# Antibody replacements against a Cyclobacteriaceae response regulator

The target is a response regulator from a Cyclobacteriaceae bacterium.

Target sequence: MSKVLLVDDEEDICILLSQILAKEGFETTYVLNLEDARERLSTERYDSAFIDLNLPDGIGSQLIPLIKEKDSDTKVIVISAFDSGLAKASKEGADYLIKKPFSRSIVLSALNDLDLR

Starting antibody Fv, numbered sequentially along each chain: VH: QVQLVQSGAEVKKPGASVKVSCRASGYTFDFLLISWVRQAPGQGLEWMGWIILELGASDYSQKLQGRVTMTTDTSTNTVYMELRTLQSDDTAVYYCARNKNGDGYISLIMQFAVWGQGTTVTVSS VL: DVVMTQSPLSLPVTLGQPASISCRSSQSLSSRYSPAQLNWFQQGPGQSPRRLIYKVSRRDSGVPDRFSGSGSGTDFTLKISRVEAEDVGVYYCMQATKNPPTFGGGTKVEIK

Modelled complex:
């Protein structure tokens, strides 16, 4: 079962993403801040990560080097409402960009495009 | 389907610059990732860099860093590639190529799914 | 950078006969989670490249089923089951699994 890390300070979004991904057969773990994401990444390998950039303790793109160093095959999907954040993430090793707000169909497109389904 | 239309052929002297345009015609999306690829006469293909039209974010091949600049004009759905300090070995056909379209999302894995017609740049003394 | 090596460099074929083109990468393109981002392009004389195959074995829309791709790791193959006159041109493999994307040197297919 493929493992997904969800990083977003909006818990309703994490719950929604978890529900979408569970229907597709993924095992999800979500955290609400950078510090907790770093802790999860130090102890577990994930097949993909959905990362919001605007977190209470920093910018989520800081996780991209950590994720890729742990496992260069992990797919990183960055989500943001801000074009400037998406532009920065595109240069920091993200595999996919999603602009907020997003729909279920956009999440499924990312899974298909990255061959995670 | 979004097509790519490039500007016409250019003849330049060594030391000059060239600026090639690539216009995305048809329906436009929130994000459109366009790469530039060149092909010297009788040679293979060389990736030069990419730019995301709507974001303006770009990255260049290490070989060309410092000599190439890519810019956008979102009002005309056009990207530009400028190559400076031209040498004779910059003589090539220059192509723009794009990833598949999407509204509100984009894959950053290079696809080169659709190609422009090519722009011949000749650098001769 | 990942070096992509194609063989043969020149491939004269008889109409109606099969053709096979090899592409080898200097690093493994294997991924635990997805197929290699290994692609094949055809470039006819005086034309832009056209993508034929993506993700090792998936044909682009409008590509005849006589074209097939296969491979894994470092070794990849494009096959044309029965060569037609319109298949002449130069074929390139390209990998996008690792940055930067890199192309093979090309294989010229021509009718003898």
């Amino acid at each position: 079962m493929s493992k997904v890390l969800l990083v977003d300070d909006e818990e309703d979004i994490c719950i929604l993403l978890s529900q979408i991904l569970a229907k597709e057969g993924f095992e999800t773990t979500y955290v609400l801040n950078l510090e907790d994401a770093r802790e999860r990444l130090s102890t577990e390998r994930y097949d993909s990560a959905f990362i919001d950039l605007n977190l209470p303790d920093g910018i989520g793109s800081q996780l991209i080097p950590l994720i890729k160093e742990k496992d260069s095959d992990t797919k990183v999907i960055v989500i943001s409402a801000f074009d400037s954040g998406l532009a920065k993430a595109s240069k920091e090793g993200a595999d996919y960009l999603i602009k907020k707000p997003f729909s279920r169909s956009i999440v499924l497109s990312a899974l298909n495009d990255l061959d995670l389904r | 389907q979004v097509q790519l239309v490039q500007s016409g052929a250019e003849v330049k002297k060594p030391g000059a610059s060239v600026k090639v345009s690539c216009r995305a015609s048809g329906y436009t999306f929130d994000f459109l990732l366009i790469s530039w690829v060149r092909q010297a006469p009788g040679q293979g293909l060389e990736w030069m860099g990419w730019i995301i039209l709507e974001l303006g974010a770009s990255d260049y091949s290490q070989k060309l860093q410092g000599r190439v600049t890519m810019t956008t004009d979102t009002s005309t759905n056009t990207v530009y590639m400028e190559l400076r300090t031209l040498q004779s070995d910059d003589t090539a056909v220059y192509y723009c190529a794009r990833n598949k379209n999407g509204d509100g999302y984009i894959s950053l894995i290079m696809q080169f799914a659709v190609w422009g017609q090519g722009t011949t740049v000749t650098v001769s003394s | 950078d990942v070096v992509m090596t194609q063989s043969p460099l020149s491939l004269p074929v008889t109409l109606g006969q099969p053709a096979s083109i090899s592409c080898r990468s200097s690093q493994s393109l294997s991924s635990r989670y997805s197929p290699a981002q290994l692609n094949w392009f055809q470039q006819g004389p005086g034309q832009s490249p056209r993508r034929l195959i993506y993700k090792v074995s998936r044909r682009d829309s409008g590509v005849p089923d006589r074209f097939s791709g296969s491979g894994s790791g470092t070794d990849f193959t494009l096959k044309i089951s029965r060569v037609e006159a319109e298949d002449v041109g130069v074929y390139y493999c390209m990998q996008a699994t690792k940055n930067p994307p890199t192309f093979g040197g090309g294989t010229k297919v021509e009718i003898k």

All structures and outcomes here are computed predictions, and none has been tested by experiment.

## Round 1: heavy A57P

Q: Any binding penalty from heavy A57P?

A: None is predicted, and no bonus either, so the starting design remains the current lead. Heavy Ala57, in CDR-H2, rests against Ala87 on a target helix. Proline keeps that contact and reaches target Lys91, which also gains a hydrogen bond with the heavy Ser58 backbone. A compact ring seems to fit here without adding much.

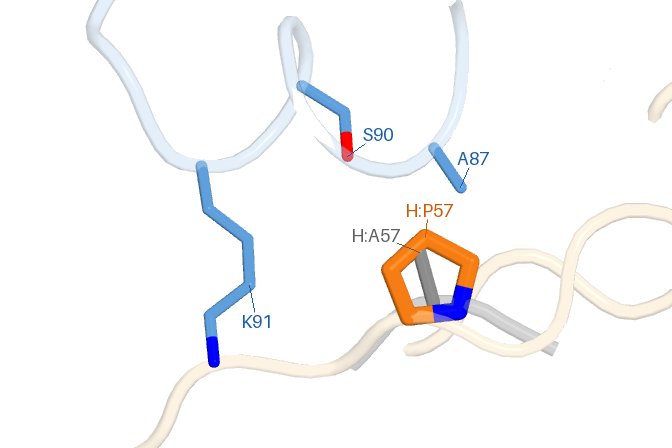
Heavy A57P near target Ala87, Ser90 and Lys91, with the old side chain gray, the new one orange and target residues blue. The close-ups each come from a single predicted structure, whose polar contacts are dashed; the discussion ignores those that don't recur across predictions.

## Round 2: heavy S107N

Q: Would you expect heavy S107N to destabilise the complex?

A: No, it is predicted to stabilise it, and the replacement joins the current lead. At this CDR-H3 position, serine and asparagine both lie against target Tyr96. Elsewhere, light Arg32 leaves target Arg45, perhaps easing repulsion between like charges. The heavy Ser58 bond to target Lys91 also appears, but that brought no benefit in round 1. The contacts do not clearly explain the gain.

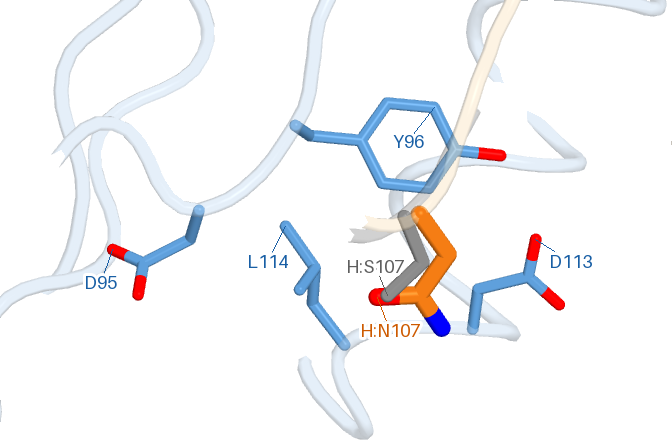
Heavy S107N near target Asp95, Tyr96, Asp113 and Leu114.

## Round 3: heavy S58A

Q: Evaluate heavy S58A: better binder, worse binder, or equivalent?

A: Equivalent in the prediction, so the current lead stays. This CDR-H2 residue bonds to target Lys91 through its backbone, which alanine does equally well. The serine hydroxyl appears dispensable.

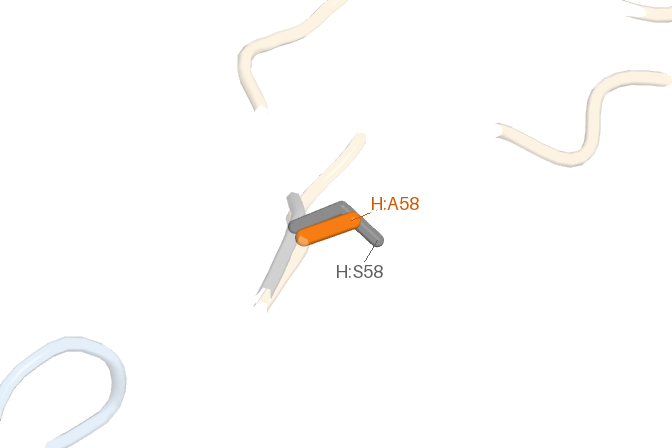
Heavy S58A, with no target residue close enough to be drawn.

## Round 4: heavy Y105I

Q: Any binding penalty from heavy Y105I?

A: Yes, a large predicted penalty, and isoleucine is dropped. Heavy Tyr105, in CDR-H3, spans target Tyr96 and Ile98 on a strand and target Ile106 and Ser109 on a helix. Isoleucine reaches only Tyr96. Heavy Phe31 also loses target Leu86, and the heavy Ser58 bond disappears. Hydrophobicity alone seems insufficient: this surface probably needs the ring's length and breadth.

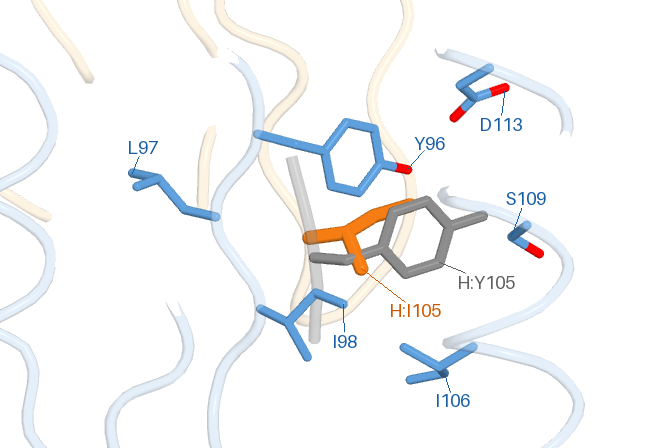
Heavy Y105I near target Tyr96, Leu97, Ile98, Ile106, Ser109 and Asp113.

## Round 5: heavy F31Y

Q: Would you expect heavy F31Y to destabilise the complex?

A: No, the modelled complex is more stable, and this becomes the current lead. Heavy Phe31, in CDR-H1, touches target Leu86 and Lys99. Tyrosine instead lies against target Asp83 and hydrogen-bonds to both Asp83 and Lys99. A hydroxyl can donate and accept hydrogen bonds, which plausibly suits a spot between an acid and a base. The gain comes even though light Tyr33 loses its hydrogen bond to target Asp47.

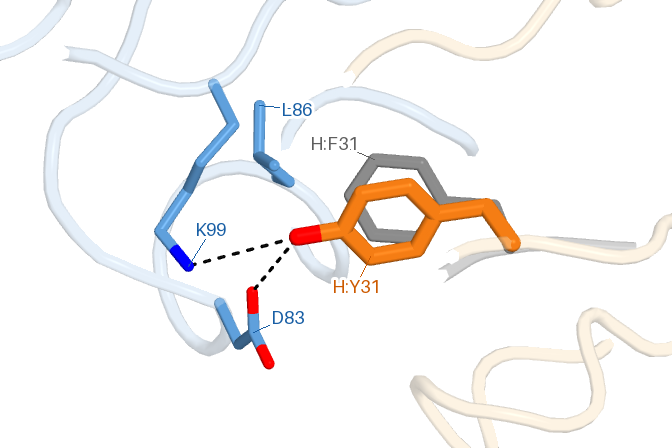
Heavy F31Y near target Asp83, Leu86 and Lys99.

## Round 6: light Y33V + P35G

Q: Evaluate light Y33V + P35G: better binder, worse binder, or equivalent?

A: A better binder, as predicted, and both replacements enter the current lead. In CDR-L1, light Tyr33 only grazes target Asp47 and Asp115, whereas valine nestles against target Asp47, Lys75 and Leu116. Light Pro35 rests on target Asp115, and glycine makes a backbone hydrogen bond to it.

Heavy Ile109 now meets target Leu114, and light Arg32 touches target Arg45 and bonds to the target Tyr46 backbone, while light Lys55 loses its salt bridge to target Asp115. A less bulky, more flexible loop may settle closer, but neither replacement can be credited alone.

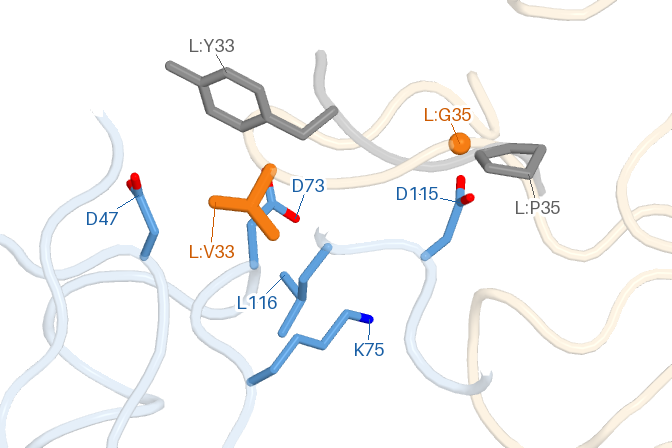
Light Y33V + P35G near target Asp47, Asp73, Lys75, Asp115 and Leu116.

## Round 7: heavy N107W + light Q37N

Q: Any binding penalty from heavy N107W + light Q37N?

A: Yes, the computed penalty is large, and neither is kept. Like the asparagine before it, heavy Trp107 touches target Tyr96, and it extends to target Asp113. Shortening light Gln37, in CDR-L1, removes a faint contact with that aspartate. Light Ser34 gains a hydrogen bond to target Lys75 and the light Lys55 salt bridge returns, but heavy Tyr105 loses target Ser109 and heavy Ile109 loses target Leu114. The bulky ring may push CDR-H3 off the helix, though this round cannot separate the replacements.

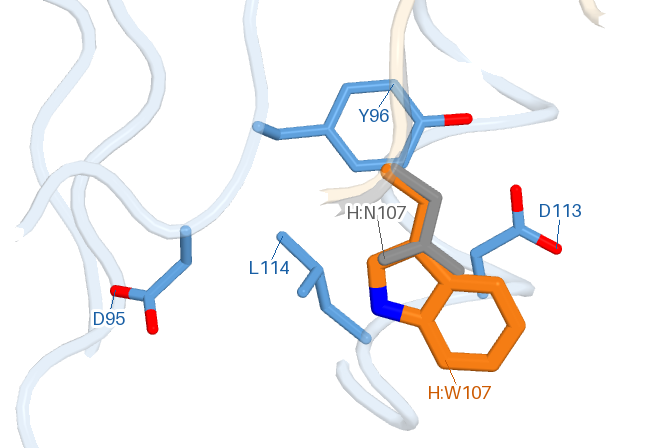
Heavy N107W near target Asp95, Tyr96, Asp113 and Leu114.

## Round 8: heavy A57W

Q: Would you expect heavy A57W to destabilise the complex?

A: Yes, severely in the model, so alanine stays. Heavy Ala57 touches only target Ala87, while tryptophan also covers target Phe82, Asp83 and Leu86. Heavy Tyr31 and heavy Ile106 pick up target Phe82 too, but heavy Tyr31 and Leu55 both lose target Asp83, including the tyrosine's hydrogen bond. Since proline is tolerated, the likely trouble is bulk that disturbs the neighbours.

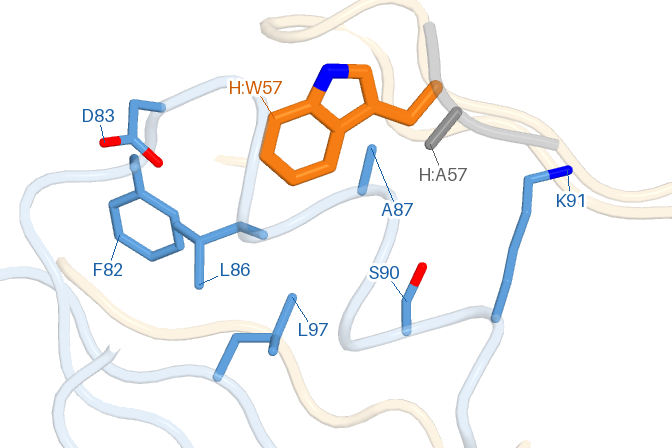
Heavy A57W near target Phe82, Asp83, Leu86, Ala87, Ser90, Lys91 and Leu97.

## Round 9: heavy G104E

Q: Evaluate heavy G104E: better binder, worse binder, or equivalent?

A: A far worse binder by prediction, and the current lead stands. Heavy Gly104, in CDR-H3, pairs backbone to backbone with target Lys99. Glutamate preserves that bond but forms no salt bridge with the lysine, and heavy Tyr105 loses target Ser109. So small a change hardly explains the drop; the loop may need a backbone shape that glycine adopts most easily.

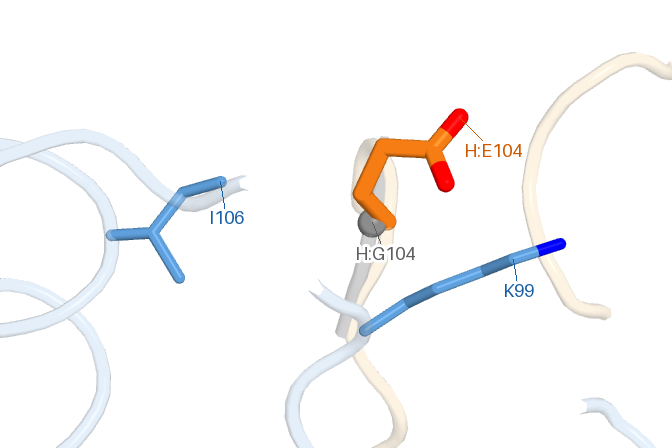
Heavy G104E near target Lys99 and Ile106.

## Round 10: heavy G104W + Y105N

Q: Any binding penalty from heavy G104W + Y105N?

A: Yes, a large one is predicted, and both are discarded. Heavy Trp104 keeps glycine's backbone bond to target Lys99 and adds no contact. Heavy Asn105 hydrogen-bonds to target Tyr96 and still touches target Ile98 and Ile106, but misses target Ser109, which tyrosine reaches. Losing either the glycine or the ring could be responsible, as each position has already proved sensitive alone.

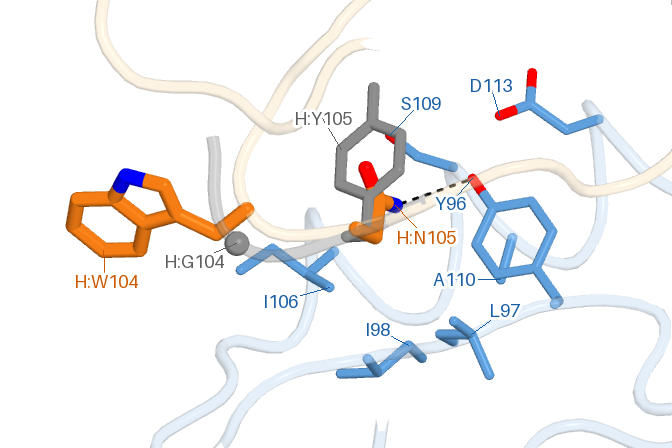
Heavy G104W + Y105N near target Tyr96, Leu97, Ile98, Ile106, Ser109, Ala110 and Asp113.

## Round 11: heavy L108E

Q: Would you expect heavy L108E to destabilise the complex?

A: Yes, strong destabilisation is predicted, so leucine remains. Heavy Leu108, in CDR-H3, sits among target Ser90, Ala94, Asp95 and Leu97 and bonds to the Asp95 backbone. Glutamate gives all this up, forming a salt bridge with target Lys75 while lying near the like-charged Asp95.

The whole antibody shifts. Heavy Tyr31 gains target Leu97 and heavy Asn107 bonds to the target Ser90 backbone, but heavy Tyr31 and Gly104 lose their bonds to target Lys99, and heavy Tyr105 leaves target Ile98. A charge apparently cannot stand in for this nonpolar anchor.

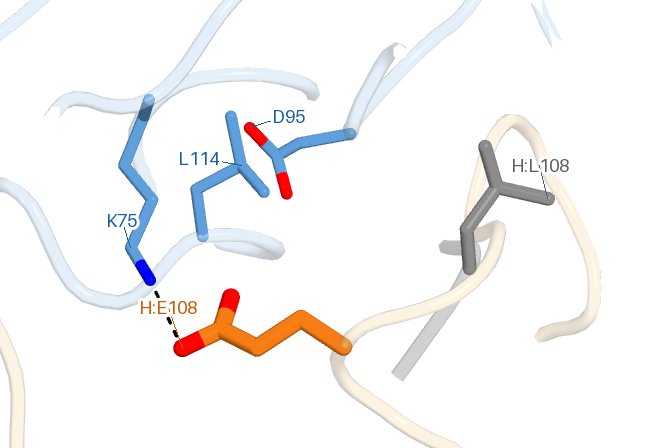
Heavy L108E near target Lys75, Asp95 and Leu114, with the old binder laid onto the new pose.

## Round 12: light S31V

Q: Evaluate light S31V: better binder, worse binder, or equivalent?

A: Predicted to be equivalent, and not carried forward. Light Ser31, in CDR-L1, brushes target Asp73, and valine touches it more fully. A nonpolar group probably gains little against a charged loop residue.

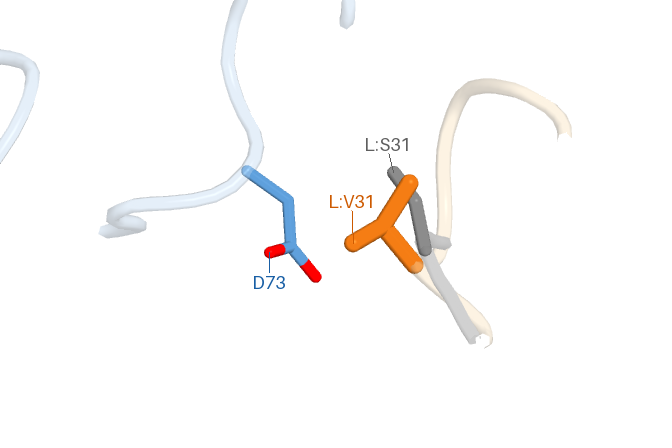
Light S31V near target Asp73.

## Round 13: heavy L108I

Q: Any binding penalty from heavy L108I?

A: Yes, the model gives a penalty, and the current lead is unchanged. Isoleucine keeps leucine's backbone bond to target Asp95 and its contacts with target Ser90, Asp95 and Leu97, but loses target Ala94. Heavy Tyr31 gains contact with target Lys99 without making up the difference. The two side chains are isomers, so shape probably matters: branching nearer the backbone seems to fill this site less well.

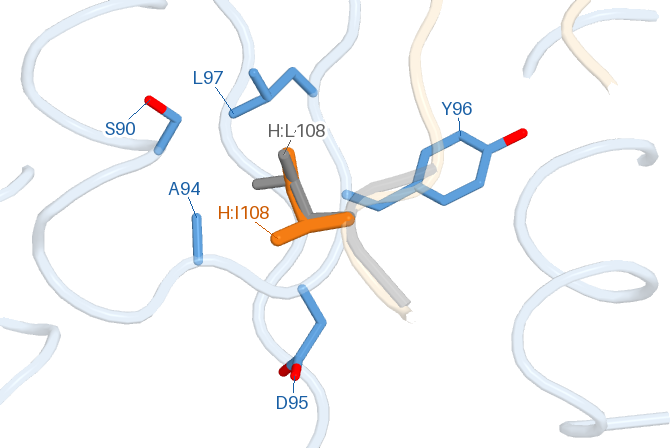
Heavy L108I near target Ser90, Ala94, Asp95, Tyr96 and Leu97.

## Round 14: heavy L55D

Q: Would you expect heavy L55D to destabilise the complex?

A: Yes, the computed complex is much less stable, and aspartate is dropped. Heavy Leu55, in CDR-H2, covers target Asp83, Leu86 and Ala87, while aspartate only skims the latter two. Heavy Tyr31 moves onto target Leu86 and loses its hydrogen bonds to target Asp83 and Lys99. A negative charge likely suits neither the nonpolar patch nor the acid beside it.

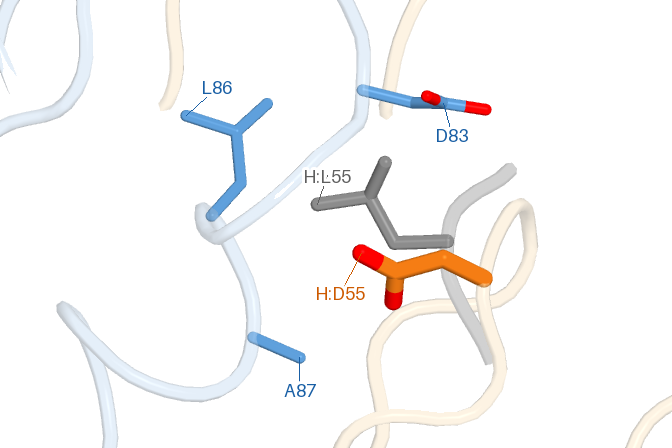
Heavy L55D near target Asp83, Leu86 and Ala87.

## Round 15: heavy L108V + light S31A

Q: Evaluate heavy L108V + light S31A: better binder, worse binder, or equivalent?

A: A worse binder in the model, so neither is adopted. Heavy Val108 retains target Leu97 and Asp95, backbone bond included, but falls short of target Ser90 and Ala94. Light Ala31 grazes target Asp73 just as serine does, and light Val33 loses target Lys75 and Leu116. Rounds 12 and 13 make the shortened heavy side chain the likelier cause, though it is not tested alone.

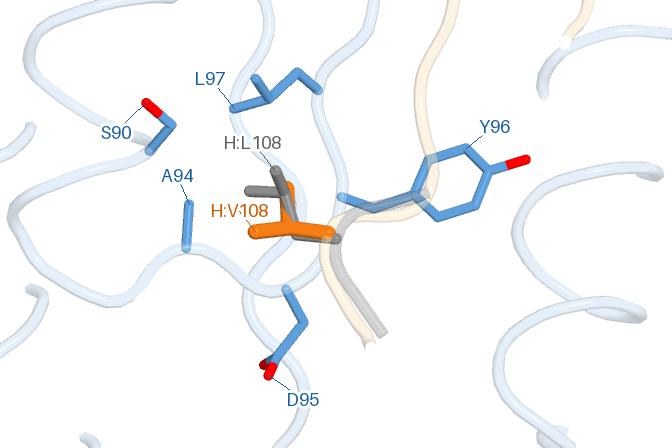
Heavy L108V near target Ser90, Ala94, Asp95, Tyr96 and Leu97.

## Round 16: light Q37N

Q: Any binding penalty from light Q37N?

A: Neither a penalty nor a bonus is predicted, and glutamine stays. The shorter asparagine loses a marginal contact with target Asp113, and heavy Ile109 leaves target Leu114, so neither contact seems essential. This also points to heavy N107W as the main cause of the drop in round 7.

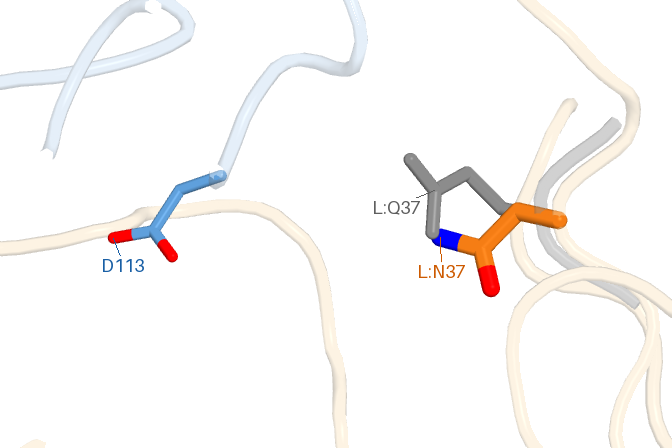
Light Q37N near target Asp113.

## Round 17: light R32Y

Q: Would you expect light R32Y to destabilise the complex?

A: No, predicted stability is about the same, and the current lead keeps arginine. Light Arg32, in CDR-L1, makes salt bridges with target Asp47 and Asp71 and hydrogen bonds with target Tyr46, Asp73 and Thr74, but sits near the positive target Arg45. Tyrosine trades that network for packing and a hydrogen bond with Arg45. Light Gln37 also bonds to the target Asp113 backbone, while light Val33 loses target Lys75. Relief from repulsion may offset the lost bonds, or these loop contacts may contribute little.

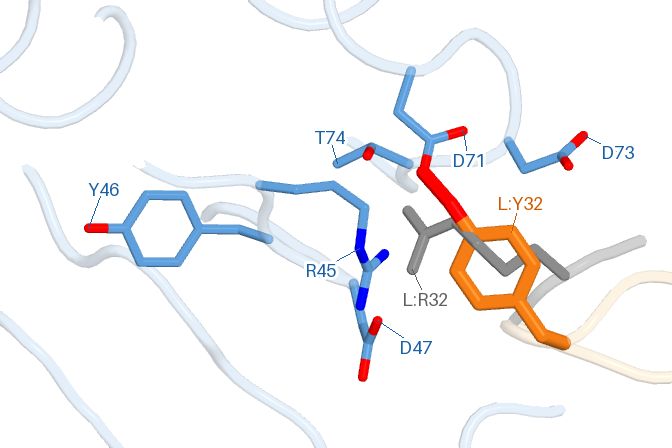
Light R32Y near target Arg45, Tyr46, Asp47, Asp71, Asp73 and Thr74.

## The resulting design

The best design is the lead from round 6, carrying heavy F31Y + S107N and light Y33V + P35G. It is predicted to bind far better than the start, with a confidently modelled interface.

Final sequences: VH: QVQLVQSGAEVKKPGASVKVSCRASGYTFDYLLISWVRQAPGQGLEWMGWIILELGASDYSQKLQGRVTMTTDTSTNTVYMELRTLQSDDTAVYYCARNKNGDGYINLIMQFAVWGQGTTVTVSS VL: DVVMTQSPLSLPVTLGQPASISCRSSQSLSSRVSGAQLNWFQQGPGQSPRRLIYKVSRRDSGVPDRFSGSGSGTDFTLKISRVEAEDVGVYYCMQATKNPPTFGGGTKVEIK

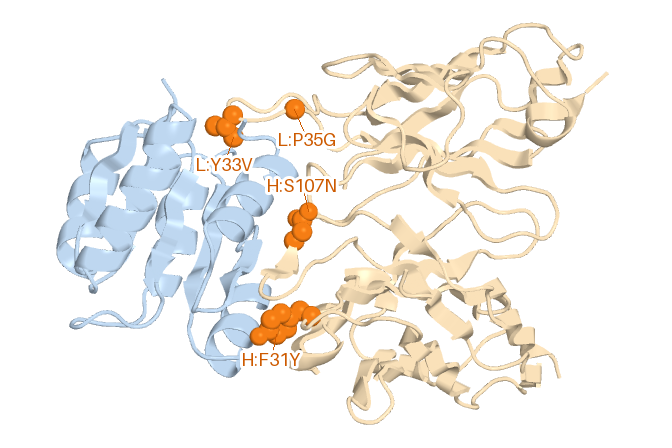
The whole final complex, with the target pale blue, the binder pale orange and side chains that differ from the start shown as orange spheres.

## What this target wants from a binder

The predictions favor a CDR-H3 that runs along the target's strand, with heavy Gly104, Ile106 and Leu108 bonding backbone to backbone with target Lys99, Leu97 and Asp95. In that loop they prefer glycine at 104, tyrosine's broad ring at 105, a modest polar asparagine at 107, and leucine at 108 over isoleucine and probably valine.

Around the target helix bearing Asp83, Leu86 and Ala87, they favor nonpolar leucine at heavy 55, a compact residue at heavy 57, and tyrosine at heavy 31 to link target Asp83 and Lys99. On the light chain, Val33 and Gly35 are favored as a pair, while light 31, 32 and 37 and heavy 58 tolerate the single replacements tried.

The predictions argue against acidic side chains at heavy 55, 104 and 108, and against tryptophan at heavy 57 and probably 107. Extra contacts, even a salt bridge, do not appear to pay when they disturb the heavy chain's existing fit.